# Design review: a minibinder against an HTH cro/C1-type domain-containing protein

Target sequence: MGNQLKSLREKNGLTLKELSARLETEKNYVVSDGQLSLYENGKRSPRNEDFWNIVADFYDVPVSYLRDGEQNKFNPFSLFKQGLKNLSASIDFKDETPQEYNLDWMNEAENEYKNLGLEGTLIDLEDFYTFYAMELKEPLKDLLVNFAKSPKENQDAVLSLLKTTAQNQNN

Starting binder sequence: MTEEALEIYDEVLDLLFEAKDKGSKKLAYQIAVLLAAMQVKIAKYEYLVENSDLSDDELEEEYESMLEYFEFMRDYYESKVNSV

A model of the two together, with the target as the first chain:
Amino acid sequence: MGNQLKSLREKNGLTLKELSARLETEKNYVVSDGQLSLYENGKRSPRNEDFWNIVADFYDVPVSYLRDGEQNKFNPFSLFKQGLKNLSASIDFKDETPQEYNLDWMNEAENEYKNLGLEGTLIDLEDFYTFYAMELKEPLKDLLVNFAKSPKENQDAVLSLLKTTAQNQNN
Amino acid sequence: MTEEALEIYDEVLDLLFEAKDKGSKKLAYQIAVLLAAMQVKIAKYEYLVENSDLSDDELEEEYESMLEYFEFMRDYYESKVNSV
């Protein structure tokens, strides 16, 4: 499965040379257009993990999308960010920029999402953003994470048990 | 198809402005995060309708699951806004 380097570069209307120049000027990251070509075509993997983080930040996408996202033509992360920026502008609004506030917590939340191993579970990234903003406390956060990571059979068993015990609390 | 989902979205949007009017900017922002996620879920559903092999019954299950999430989160934040 391929990465999204070429797709994102073409979507943003950039040549390899333009991308190389902008990564150097905007992110202080030196990479040649030849190296970028090898990476986007999958002929060589970057040796330094920083590459993926830097490029994901440049395109304003999750690293997971950048590395694995071709299955999803639809980009929920971009839609989420644009929607939140629009909503924040309509409510906060004077001449202040809410972008700084929005961006800081979203990067932290995405890193936690990955560190918790939630990619590919029933919890999507936009769901995790809502849970993160809710500031869920223990034991609810622990329950949610372990439930989402558990096999379907165990999920069903836990739900059956909890439905029974919740009903028994009536009367 | 998405009419019920959009109605709940509008109810949550009203909660956002109520939280702001009550002076709770943090709660208003939390609700804005939810609204952004709801926009994504509606767009995902519309994408499935156009681009998947799902049957009408399977699409209805996806839509009902989305509605249940929207209803739960609306009720959660309605409670929070009312307690400000």

All structures and binding outcomes described here were predicted by computation rather than measured.

## 1. V33A

Predicted binding after V33A, in binder helix 2, was worse than that of the starting design, which remained the reference. V33 had nestled among target F80, L84, W105, Y129, T130 and A133, whereas alanine only grazed F80, L84 and T130. The smaller side chain probably left this largely hydrophobic pocket underfilled, and new contacts elsewhere with target F93 and G83 did not compensate.

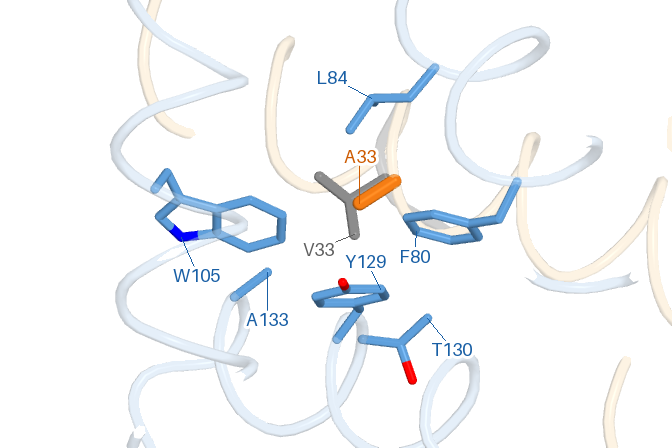
V33A, with the old side chain in gray, the new one in orange, and target F80, L84, W105, Y129, T130 and A133 in blue. Throughout, dashed lines are the polar contacts of just the one model drawn; a bond that most other predictions lack is treated as absent in the text.

## 2. K44R

With K44R in helix 2, predicted affinity rose, and this mutant became the reference. Arginine kept the lysine's salt bridges to target D124 and E126 and its contact with F74, while trading packing against P76 for packing against D124. Its broad, flat guanidinium group may suit a site where acidic side chains lie beside an aromatic ring.

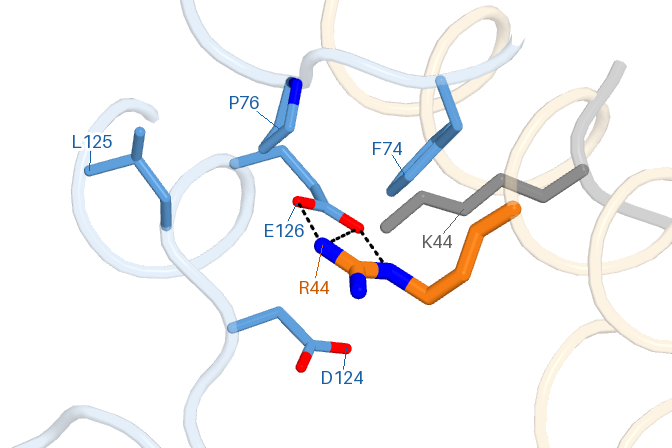
K44R beside target F74, P76, D124 and E126.

## 3. L34Q

Modelled binding after L34Q, in helix 2, was about the same, and the replacement was not kept. Leucine and glutamine each only brushed target T130, which may explain why a polar side chain was tolerated here.

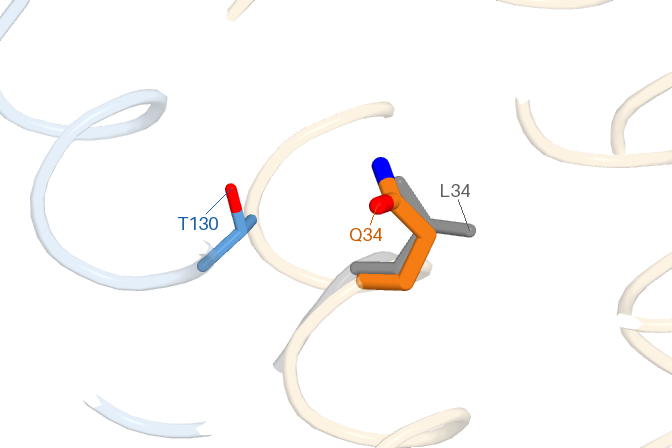
L34Q beside target T130.

## 4. K20L/A28M

The K20L/A28M mutant was predicted to bind far worse than the reference and was dropped. In helix 1, K20 had rested against target I91 and hydrogen-bonded to the backbone of D92. Leucine, whose side chain cannot make that bond, scarcely reached I91. In helix 2, A28 had only skimmed target F93, while methionine lay against I91 and Y101.

Binder Y29 also lost its hydrogen bond to target W105, and binder A37 and V40 lost packing against target F80 and F74, respectively. Removing the lysine's bond was a plausible cause, but neither replacement was tested alone.

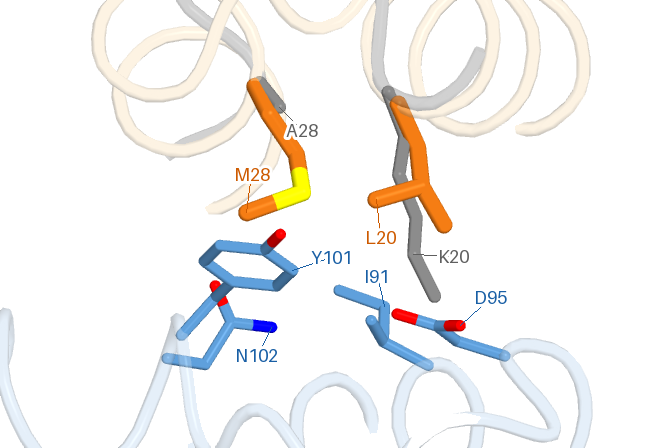
K20L/A28M with target I91, D95, Y101 and N102, the old binder superimposed on the new pose.

## 5. A32I/K41R

A32I/K41R, both in helix 2, was predicted to reduce affinity, so the reference stood. Isoleucine packed against target L87 and F93, where alanine had made only glancing contact with L84 and L87. However, K41 had formed salt bridges with target D124, E126 and D127, and arginine retained only the one to D127. Binder A37 also lost its packing against target F80 and E126. Poorer pairing with the acidic patch may have outweighed the added hydrophobic contact, though the bulkier isoleucine could also have shifted the helix.

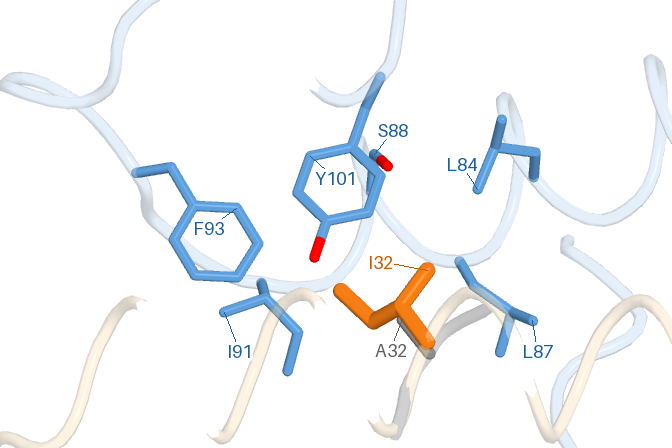
A32I with target L84, L87, I91 and F93, the old binder superimposed on the new pose.

## 6. V33I/Q39N

Taken together, the helix 2 replacements V33I/Q39N appeared to disfavor binding in the prediction, and neither was kept. Isoleucine met the same target residues as valine: F80, L84, W105, T130 and A133. Shortening Q39 to asparagine removed only a faint contact with target G83. These small differences did not explain the decline.

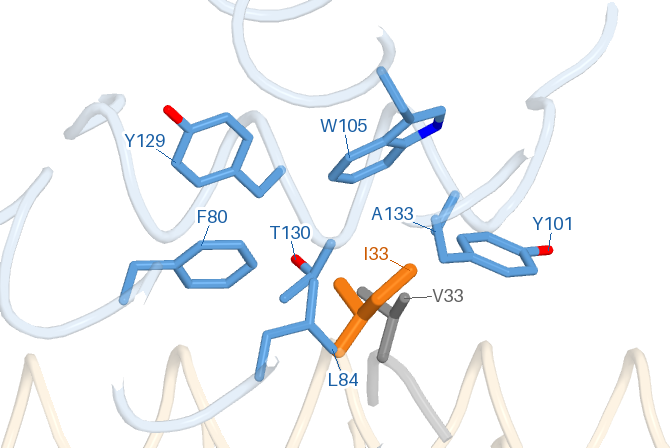
V33I among target F80, L84, W105, T130 and A133.

## 7. A28M/L34F

Computed binding after A28M/L34F, in helix 2, was better than that of the reference, and this mutant took its place, carrying K44R along. Methionine turned the alanine's marginal contact with target F93 into packing, while F34, like leucine before it, only brushed target T130. Binder V33 and A37 lost packing against target T130 and F80, respectively.

A flexible, sulfur-containing side chain against an aromatic ring was a plausible source of the gain, but its effect was not separated from that of L34F. M28 had also found different partners in mutant 4, which fared far worse, so any benefit may depend on context.

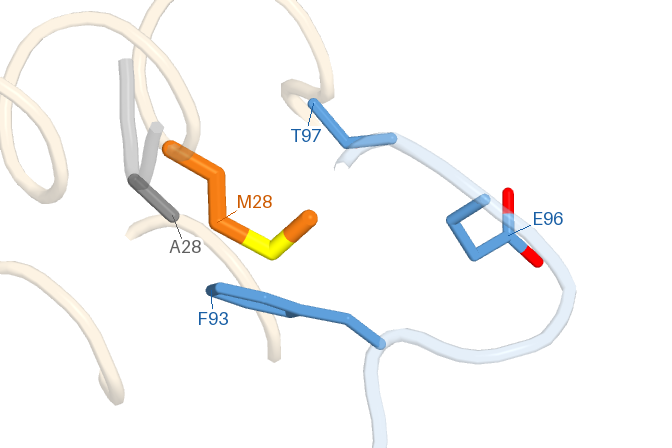
A28M near target F93, E96 and T97.

## 8. V40L

When V40L was put into helix 2, predicted affinity fell sharply, and valine stayed. V40 had sat against target P76, L79, F80 and E126; leucine gained F74 but lost F80. Binder A37 and K41 also stopped packing against target E126, and K41 lost its salt bridge to that residue. The longer side chain probably fitted this site poorly and disturbed its neighbors.

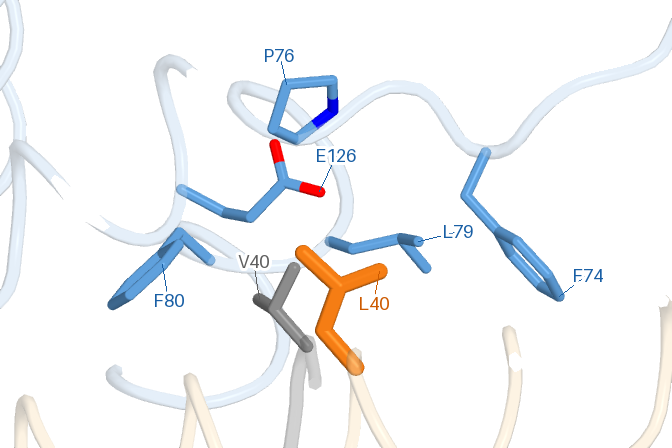
V40L among target F74, P76, L79, F80 and E126.

## 9. M28V/V33I

Expected binding after M28V/V33I, in helix 2, was about the same, leaving the reference unchanged. V28 preserved the packing against target F93. I33 kept the valine's contacts with target F80, W105, Y129 and A133 and added L84. Both sites seemed to accept another hydrophobic side chain, although opposing effects could have cancelled. This suggested that the decline in mutant 6 involved Q39N or the different background.

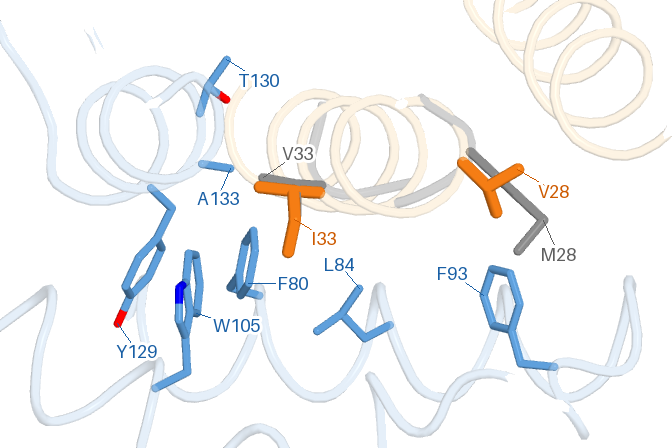
M28V/V33I with target F80, L84, F93, W105, Y129 and A133.

## 10. E18K/Y29F

The E18K/Y29F mutant was judged roughly equivalent to the reference in predicted binding and was not carried forward. Position 18, in helix 1, made no lasting contact with the target with either charge. In helix 2, Y29 had lain against target Y101 and W105, while phenylalanine met E100, W105 and A133. Keeping a ring against W105 may have been sufficient.

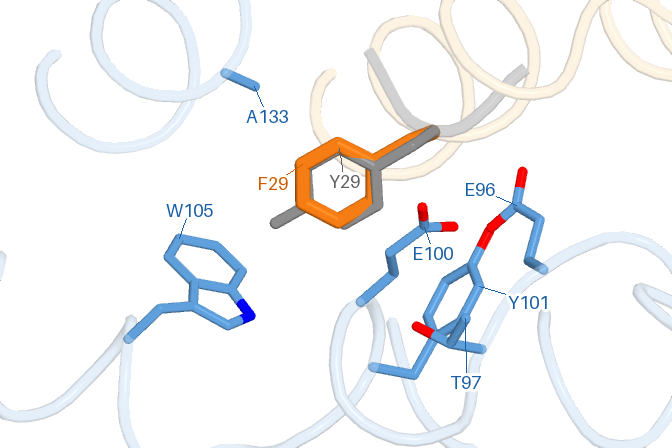
Y29F near target E100, Y101, W105 and A133.

## 11. Y29F

Y29F alone was predicted to preserve affinity, and the reference kept its tyrosine. Phenylalanine retained the contacts with target Y101 and W105 and added A133. The hydroxyl therefore seemed dispensable in this background, and comparison with mutant 10 suggested that E18K had contributed little.

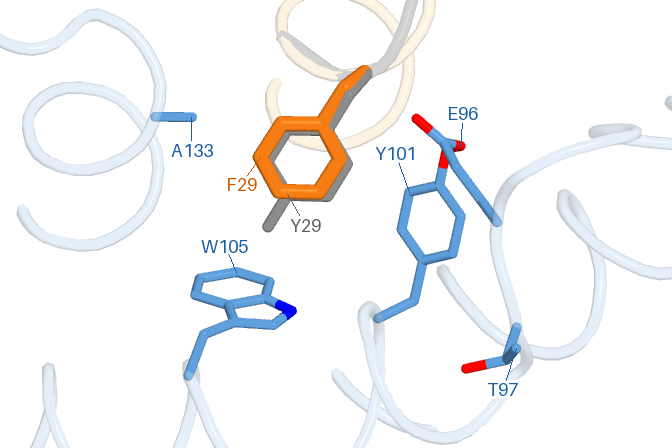
Y29F near target T97, Y101, W105 and A133.

## 12. L35G

Taken on its own, L35G in helix 2 appeared neutral for modelled binding and was not adopted. Most of the leucine's contact with target L87 disappeared, but binder Q39 gained hydrogen bonds to target N86 and the backbone of G83. These may have offset the loss, or the L87 contact may have mattered little.

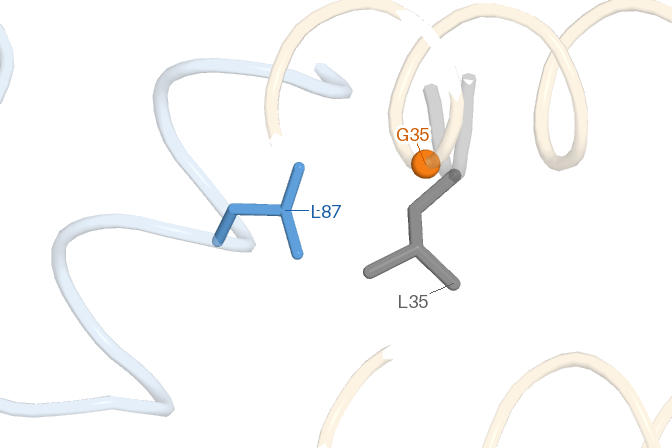
L35G beside target L87.

## 13. N82D

Predicted binding after N82D, near the end of helix 3, was on par with that of the reference, which was retained. Neither side chain engaged the target consistently, so the added negative charge probably had little to act on.

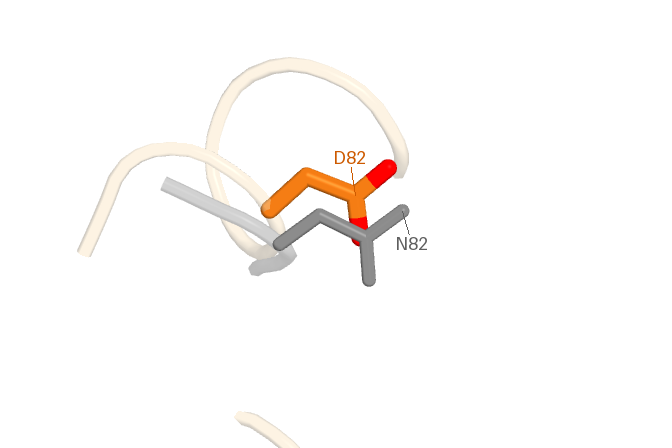
N82D, with no target residue near enough to be drawn.

## 14. R44K

With R44K restoring the original helix 2 residue, computed affinity fell steeply, and arginine stayed. Lysine still formed salt bridges with target D124 and E126, but lacked the arginine's packing against F74 and D124. Binder V40 also lost its contact with target P76. Together with mutant 2, this suggested that the shape of arginine mattered beyond its charge.

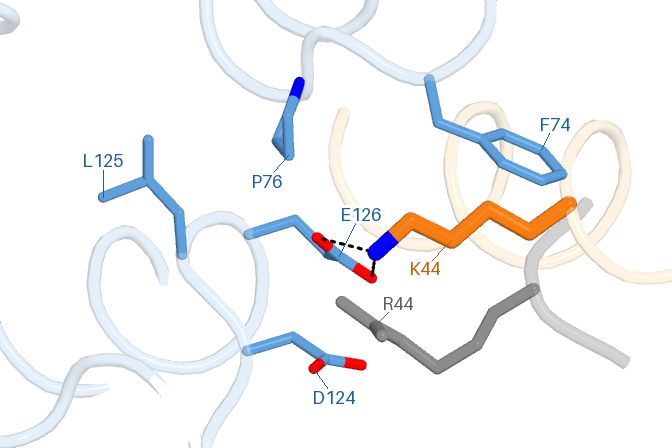
R44K beside target F74, P76, D124 and E126.

## 15. R44Y/Y69W

Predicted binding after R44Y/Y69W was much weaker, and the mutant was discarded. Tyrosine at position 44 still lay against target F74 but, being uncharged, gave up the salt bridges to D124 and E126. In helix 3, W69 packed against target F131, where Y69 had only skirted D127, T130 and F131. The lost charge pairing was the likelier cause, although Y69W was not tested separately.

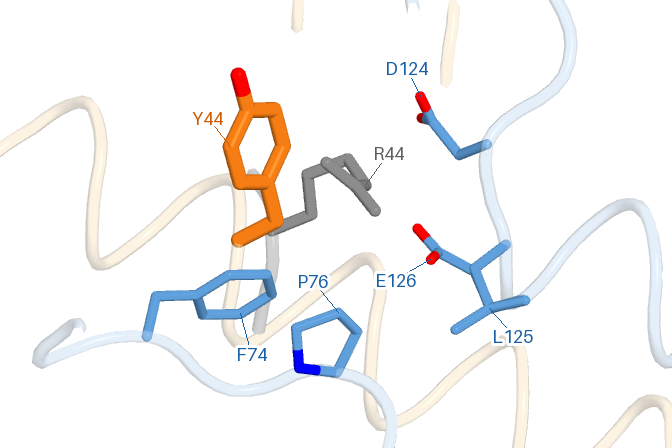
R44Y beside target F74, P76, D124 and E126.

## The final design and what the predictions favor

The best design was mutant 7, which differed from the start by A28M/L34F/K44R. It was predicted to bind better than the starting design, and its interface was modelled with confidence.

Final binder sequence: MTEEALEIYDEVLDLLFEAKDKGSKKLMYQIAVFLAAMQVKIARYEYLVENSDLSDDELEEEYESMLEYFEFMRDYYESKVNSV

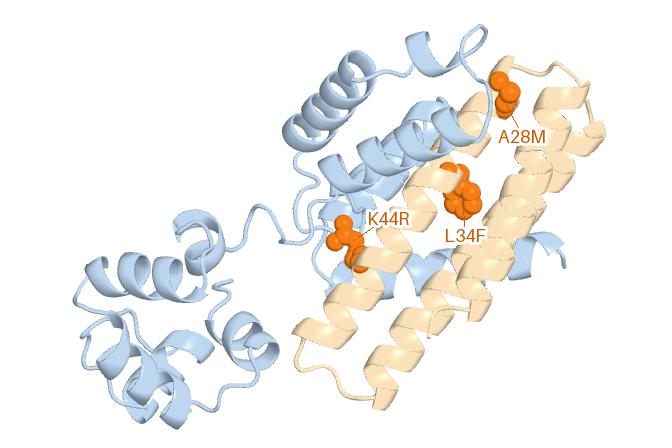
The final complex, with the target in pale blue, the binder in pale orange and the A28M/L34F/K44R side chains as orange spheres.

The predictions favored an interface carried by binder helix 2, with positive charge facing target D124, E126 and D127. Arginine at position 44, which also packed against target F74, was the best-supported choice. Lysine at 41 spanned the acidic patch more fully than arginine did in the double mutant that tested it.

Along the target's hydrophobic surface, the predictions favored closely matched sizes: valine at binder position 40 against target P76, L79 and F80, and valine, or possibly isoleucine, at 33 against target F80 and W105. Tyrosine or phenylalanine served at 29 beside target W105, and methionine or valine at 28 reached target F93. Binder positions 18, 34, 35 and 82 tolerated the replacements tried.

The predictions argued against shrinking binder V33 to alanine, enlarging V40 to leucine or returning R44 to lysine. K20L, A32I, Q39N, K41R, R44Y and Y69W also warranted caution, though each appeared only in an unfavorable pair and could not be blamed individually.